# Shaping a helical minibinder against an Hpt domain

The target is an Hpt domain-containing protein from Methylobacterium, or possibly one domain of it. Our site is a largely helical surface, where hydrophobic side chains lie among polar and charged ones.

Target sequence: MADWPKDLDRTTHDQVTNLLGAMHARPLLLMLRGLAADLAGNTDGSLVGPDGLASIHRLKSEAGLMGFARLSAACGAFDDVHAGHGPAGSAIPELRSAIASALLIMDDLTGPADLGQASR

Starting binder, 87 residues: SIQGIINTLRDLKDRLIRYVDTLGPSPAARRIKRQLRRLQREFKRRLEGEEDEEGEGEEGRRRFRRKLHRAMRPFLIKARQIFDDNA

Here is the predicted structure of the unmutated complex.
Amino acid sequence: MADWPKDLDRTTHDQVTNLLGAMHARPLLLMLRGLAADLAGNTDGSLVGPDGLASIHRLKSEAGLMGFARLSAACGAFDDVHAGHGPAGSAIPELRSAIASALLIMDDLTGPADLGQASR
Amino acid sequence: SIQGIINTLRDLKDRLIRYVDTLGPSPAARRIKRQLRRLQREFKRRLEGEEDEEGEGEEGRRRFRRKLHRAMRPFLIKARQIFDDNA
């Protein structure tokens, strides 16, 4: 593996957040966090079902746009295994690890107090 | 590639539209979504007129990222303006 995806590509993340401004960027980040947290709570069986697959496909794009490169890559790997009719469960461990890491970074970016407000 | 940049801007437009949908239906929300769709089509047309520079390896990836960030900057500025104008 010549390049390892970063948990956060700061250049991409900062461009989006600075140019949109905090008023719009913060809700976008909280929406991304909600999608990631919902998937973290899914069973392996739920992830390979149609709703899980759709959510993972959406998470791939949304994570990449906000600079979460590792999470986006993990979602893409999951999609690739499913599209190739392989055992999608083989990609789940990295997906879960990438989700867990991304959620920690999102919590750092938004602060602990804001998590209570975001969950309303 | 130019197509990769166009695809990224389409995905960004779709994400911004999903954000607008969370604010609930309104005449303002409909105007913002319409203007975001128009913005993406305008950038697509402009980008389709540009010559696609092929590059491989690390230099090609750096060139793509620079081109992508250069396109995203005015797109995001205009998107924010759309939000501000319809608030």

The binder initially presents two helices. From helix 1, Leu12, Arg15, Arg18, Tyr19 and Thr22 cover a patch that includes target Leu28, Met31, Glu62 and Leu65. From helix 3, His69, Arg73, Leu76, Ile77, Arg80 and Phe83 follow the target from Thr12 to His24.

Every structure and binding verdict here is a computed prediction, with no measurement behind it. Each design makes substitutions in the baseline, the best binder so far, and is compared with it.

## Design 1

With p.Gly4Ala + p.His69Arg, the binder ranks higher and becomes the baseline. His69, on helix 3, hydrogen-bonds to target Thr12. Arginine gives that up, keeps a backbone hydrogen bond to target Gln15, and reaches the target's Thr11 and Asp9, forming a salt bridge with the latter. Ala4 makes no lasting contact but may steady helix 1, so either substitution could be responsible.

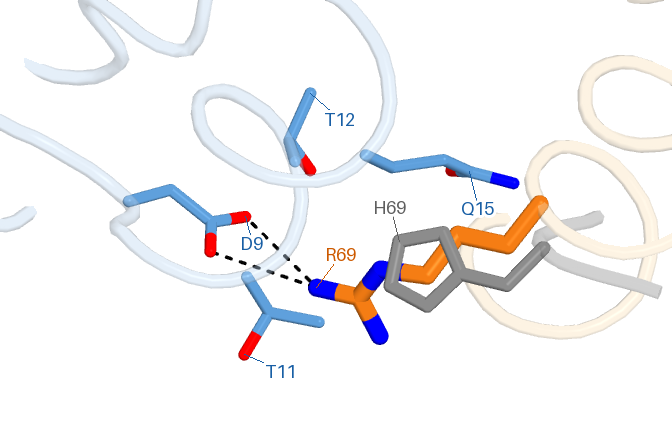
Binder p.His69Arg near target Asp9, Thr11, Thr12 and Gln15, with the old side chain gray, the new one orange and target residues blue. Throughout, dashed lines are the polar contacts of just the one model drawn; the text counts only contacts that most of the models share.

## Design 2

The pair p.Arg73Tyr + p.Arg80Val is strongly disfavored by the calculation. In the baseline, these helix 3 arginines rest against target Leu19 and Leu20, respectively, and Arg80 also hydrogen-bonds to the Leu20 backbone. Valine's side chain cannot make that bond, but the variant has no reliable placement to show what goes wrong.

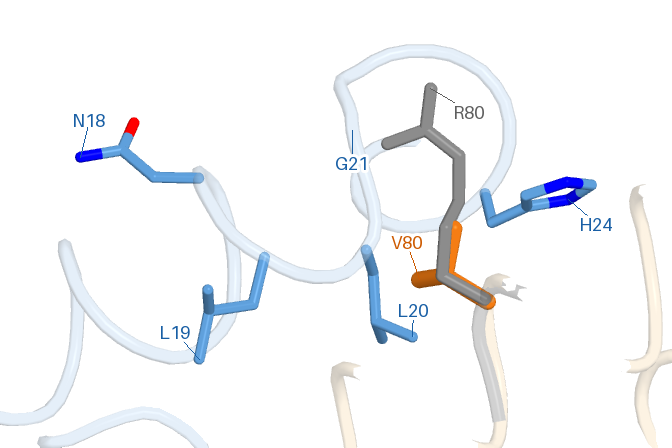
Binder p.Arg80Val, overlaid on the baseline pose, near target Leu19, Leu20 and Gly21.

## Design 3

On its own, p.Leu76Met ranks much worse. Binder Leu76 nestles among target Val16, Leu19 and Leu20, and with methionine the predicted docking becomes uncertain. Both residues are hydrophobic, which suggests that this cluster prefers leucine's compact, branched shape to a longer, more flexible chain.

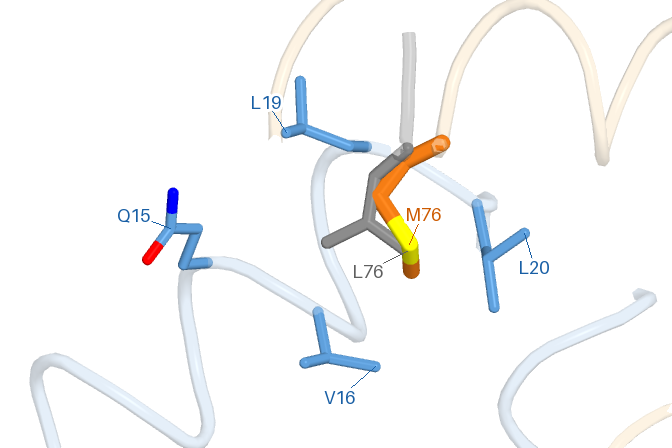
Binder p.Leu76Met beside target Val16, Leu19 and Leu20.

## Design 4

The substitution p.Arg73Trp is predicted to be highly deleterious, and no dependable pose emerges. Binder Arg73 ordinarily lies against target Leu19. Arginine can offer a leucine its aliphatic stem while keeping its charge in water, an arrangement a broad, rigid indole may be unable to copy.

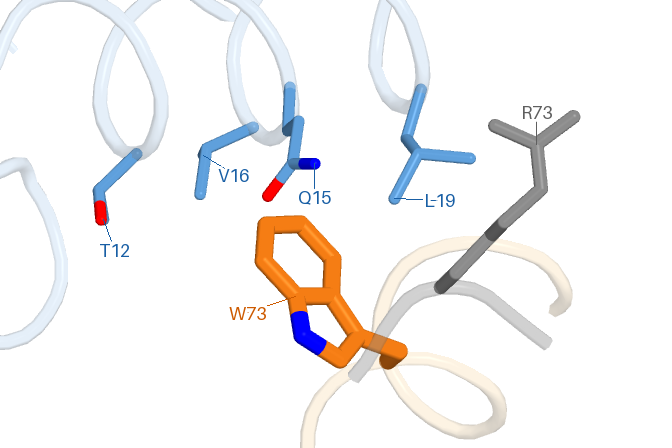
Binder p.Arg73Trp near target Gln15 and Leu19.

## Design 5

Together, p.Arg80Lys + p.Phe83Trp rank far lower. Lysine keeps the charge but lacks the guanidinium group with which binder Arg80 can bond to the target's Leu20 backbone. Tryptophan enlarges the ring that meets target His24. With the complex unresolved, we cannot apportion the loss.

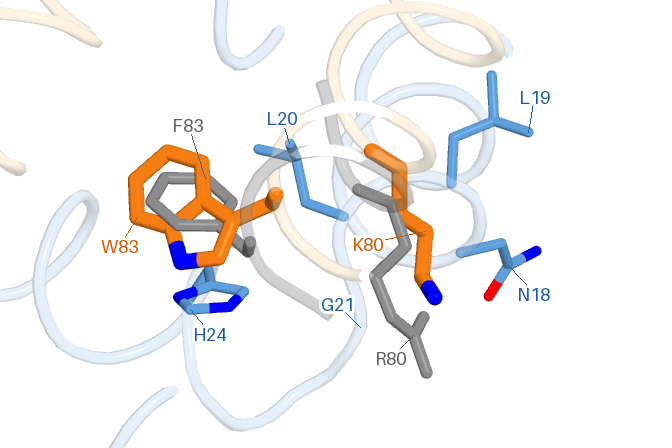
Binder p.Arg80Lys + p.Phe83Trp near target Leu20, Gly21 and His24.

## Design 6

On helix 1, p.Leu12Asp + p.Arg15Lys is computed to be very unfavorable. Asp12 still touches target Leu65, setting a charge against a hydrophobic side chain. Lys15 stays against target Leu28 and Glu62 and adds Met31 and Leu65, but loses arginine's Glu62 salt bridge and its hydrogen bond to the Leu28 backbone. Binder Asp11 and Arg80 also lose hydrogen bonds. Poorly accommodated charge at either substituted position is a plausible cause.

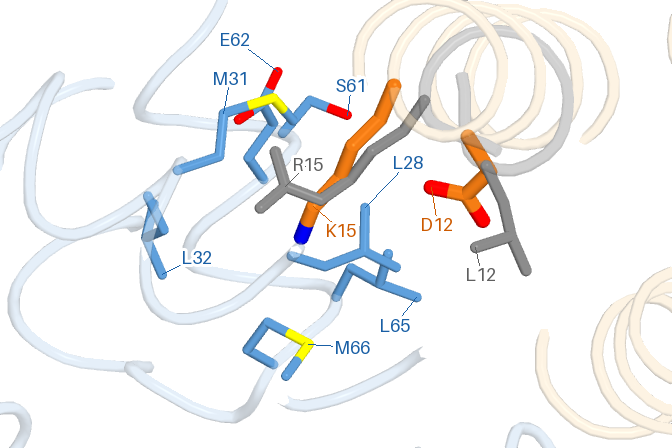
Binder p.Leu12Asp + p.Arg15Lys near target Leu28, Met31, Glu62 and Leu65.

## Design 7

Taken alone, p.Arg73Tyr ranks far below the baseline, again without a trustworthy pose. It is therefore enough to account for design 2, which tells us little about valine at binder position 80. Both aromatics at position 73 fare badly, so the contact with target Leu19 seems to suit arginine's flexibility or charge.

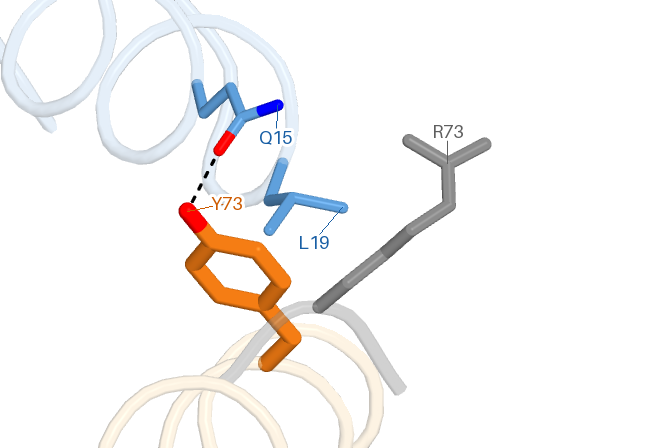
Binder p.Arg73Tyr beside target Gln15 and Leu19.

## Design 8

The calculation heavily disfavors p.Leu16Met + p.Arg69Glu. Binder Leu16 sits against target Leu28, while Arg69 pairs with target Asp9. Glutamate would bring a negative charge toward that aspartate, making repulsion a reasonable guess. However, the binder's position is now uncertain, and methionine may contribute too.

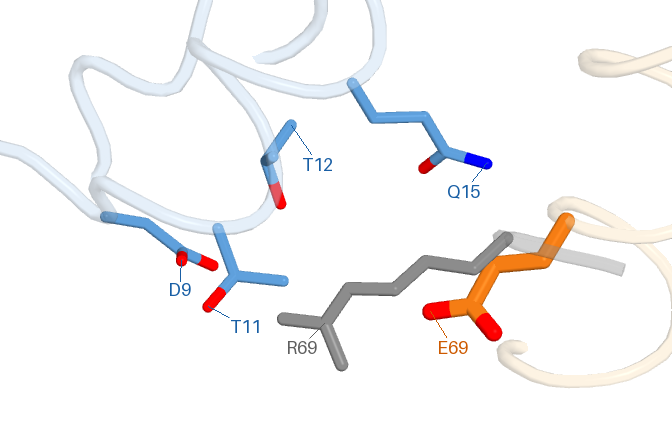
Binder p.Arg69Glu near target Asp9, Thr11 and Gln15.

## Design 9

Combining p.Leu16Ile + p.Glu58Lys ranks lower. Isoleucine, which branches closer to the backbone, only grazes target Leu28, and binder Leu76 loses contact with target Leu20. On helix 3, Lys58 removes a like-charge pairing with target Asp3 but hardly reaches that residue. Looser hydrophobic packing may outweigh any electrostatic relief.

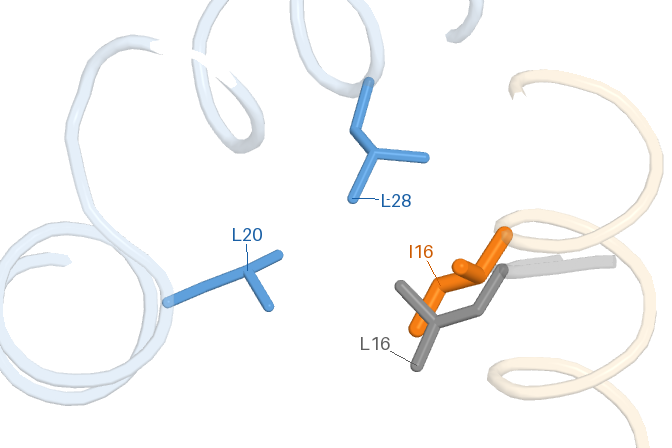
Binder p.Leu16Ile beside target Leu20 and Leu28.

## Design 10

With p.Arg15Trp + p.Leu76Ser, the design ranks much lower. Trp15 spreads across target Leu28, Leu32, Glu62, Leu65 and Met66, but gives up arginine's polar bonds. Little Ser76 keeps only Leu19 from the target's hydrophobic cluster, and binder Arg69 loses its hold on target Asp9, Thr11 and Gln15. Helix 3 appears to loosen, although tryptophan could share the blame.

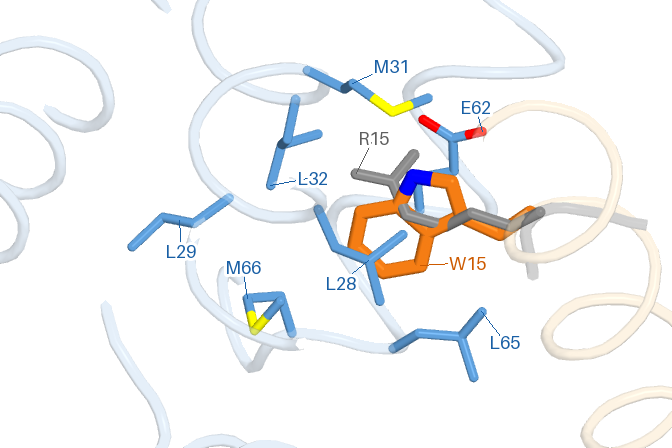
Binder p.Arg15Trp among target Leu28, Leu32, Glu62, Leu65 and Met66.

## Design 11

The pair p.Gly55Glu + p.Met72Arg is predicted to be beneficial, and we carry both forward. On helix 3, Met72 merely brushes the target, whereas Arg72 lies against target Thr12 and Gln15 and hydrogen-bonds to both. A long hydrogen-bond donor seems suited to this polar patch, though Glu55, in a loop without steady target contact, may also help.

The gain comes even as binder Arg69 loses its salt bridge to target Asp9. Meanwhile, binder Asp11 takes over from Leu12 against target Leu65.

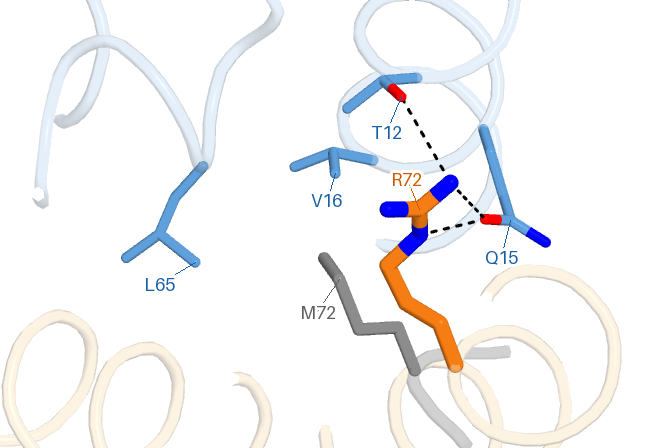
Binder p.Met72Arg beside target Thr12 and Gln15.

## Design 12

By itself, p.Phe83Trp is computed to be strongly unfavorable. The larger ring still meets target His24, but binder Tyr19 loses both its packing and its hydrogen bond there. Binder Arg15 also leaves target Leu65, while Leu12 returns to it. Tryptophan probably crowds a histidine that both helices share, a cost that may also underlie design 5.

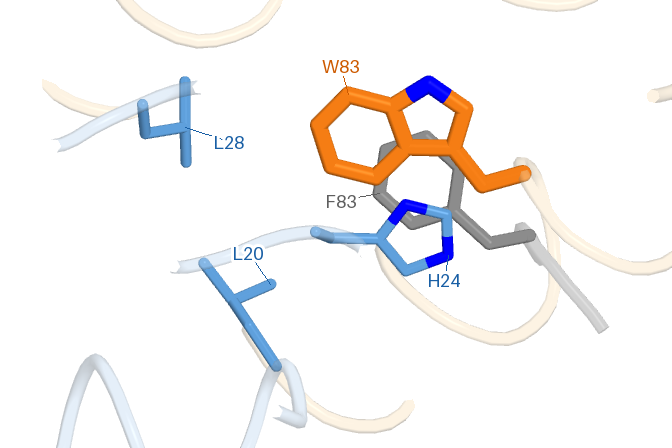
Binder p.Phe83Trp near target Leu20, His24 and Leu28.

## Design 13

Next, p.Arg61Asn + p.Phe83Gln ranks far worse and yields no convincing complex. Binder Arg61, on helix 3, has no persistent target contact, while glutamine removes the aromatic face that Phe83 offers target His24. The lost ring is the more obvious suspect, but an indirect effect of Asn61 remains possible.

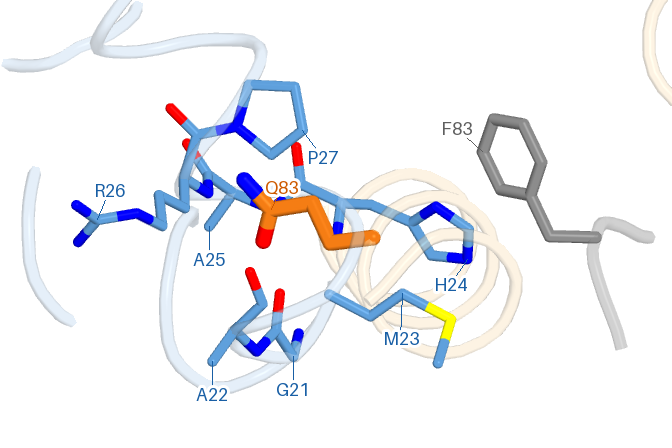
Binder p.Phe83Gln, superimposed on the baseline pose, near target Met23, His24 and Pro27.

## Design 14

The substitution p.Arg18Lys is predicted to be roughly neutral, and the baseline stays. On helix 1, Arg18 forms a salt bridge with target Glu62 but also sits near the positive target Arg58. Lysine leaves both and just skims target Met31, which binder Thr22 no longer contacts. The lost attraction and the relieved repulsion may about cancel.

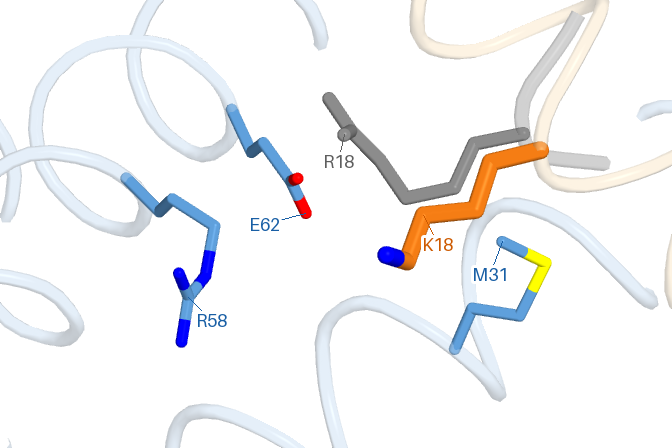
Binder p.Arg18Lys near target Met31, Arg58 and Glu62.

## Design 15

The combination p.Thr8Val + p.Arg10Glu is sharply disfavored by the calculation. Threonine and valine at binder position 8 both scarcely reach target Leu65, and neither residue at position 10 steadily engages the target. The contacts leave this result unexplained.

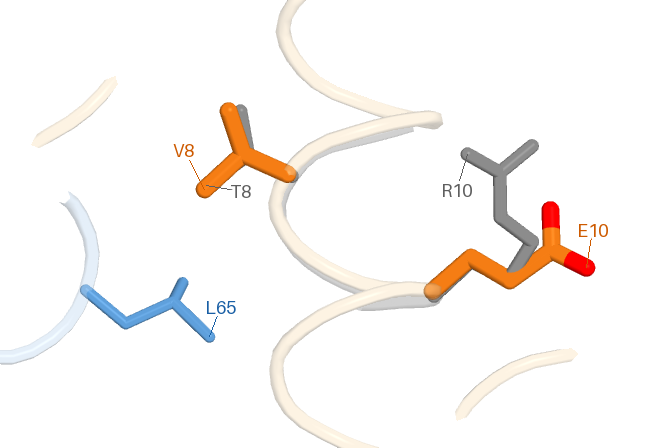
Binder p.Thr8Val + p.Arg10Glu, with target Leu65.

## Design 16

Pairing p.Arg15Lys + p.Phe83Gln ranks far lower, with no well-defined docking. Lysine alters the binder's contact with target Leu28, Glu62, Leu65 and Met66, while glutamine takes away the ring beside target His24. Each has appeared in another poorly ranked pair, but neither has been tested alone.

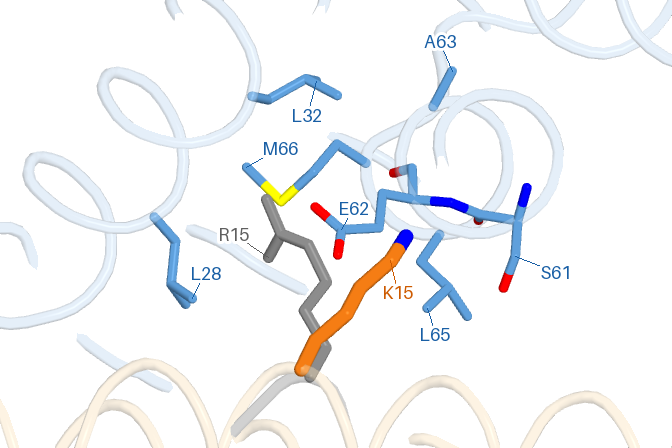
Binder p.Arg15Lys, placed on the baseline pose, near target Leu28, Glu62, Leu65 and Met66.

## Design 17

The single substitution p.Arg15Met ranks better and is kept. Methionine preserves the packing against target Leu28, Glu62, Leu65 and Met66. It gives up the Glu62 salt bridge and the Leu28 backbone hydrogen bond, and binder Asp11 loses a hydrogen bond to target Ser61.

Those bonds thus appear dispensable, and their loss at position 15 is unlikely to explain the lysine and tryptophan designs by itself. This mostly hydrophobic pocket may prefer a slender, uncharged chain that costs less to take out of water.

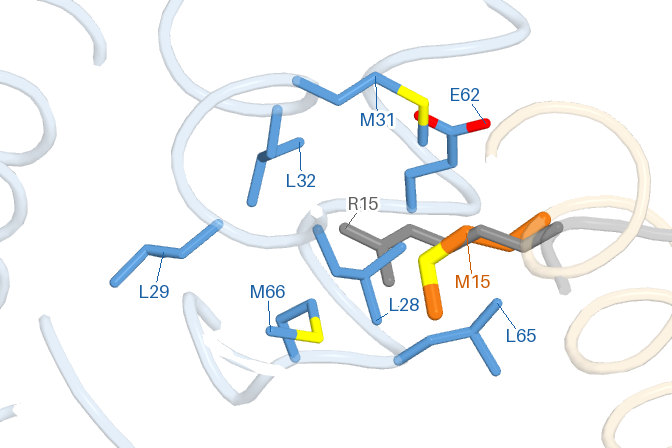
Binder p.Arg15Met among target Leu28, Glu62, Leu65 and Met66.

## What the target wants

Design 17 is the best overall. It carries p.Gly4Ala + p.Arg15Met + p.Gly55Glu + p.His69Arg + p.Met72Arg, ranks far higher than the starting binder, and has a confidently predicted interface.

Final sequence: SIQAIINTLRDLKDMLIRYVDTLGPSPAARRIKRQLRRLQREFKRRLEGEEDEEEEGEEGRRRFRRKLRRARRPFLIKARQIFDDNA

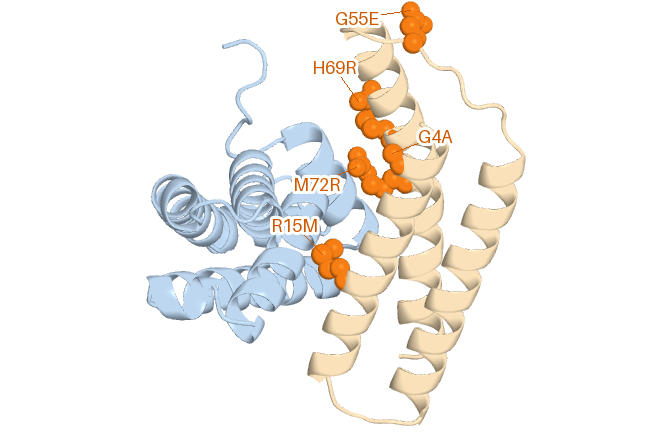
The whole final complex, with the target pale blue, the binder pale orange and side chains that differ from the start as orange spheres.

On binder helix 1, the predictions favor a flexible hydrophobe, Met15, in the pocket of target Leu28, Leu65 and Met66. They support keeping Leu12 against target Leu65 and Tyr19 against target His24, Pro27, Leu28 and Met31. Binder position 18 accepts arginine or lysine.

On helix 3, they favor Leu76 among target Val16, Leu19 and Leu20, Arg73 against target Leu19, and Phe83 beside target His24. Binder Arg69 and Arg72 hydrogen-bond to target Gln15, and Arg80 to the target's Leu20 backbone, though none of these three is tested alone.

The clearest things to avoid in the binder are aromatics at 73, methionine at 76 and tryptophan at 83. Paired substitutions also suggest caution with acids at 12 and 69, lysine or tryptophan at 15, replacements for Leu16, serine at 76 and glutamine at 83. Overall, the predictions favor hydrophobic side chains of closely matched shape, bordered by long hydrogen-bond donors.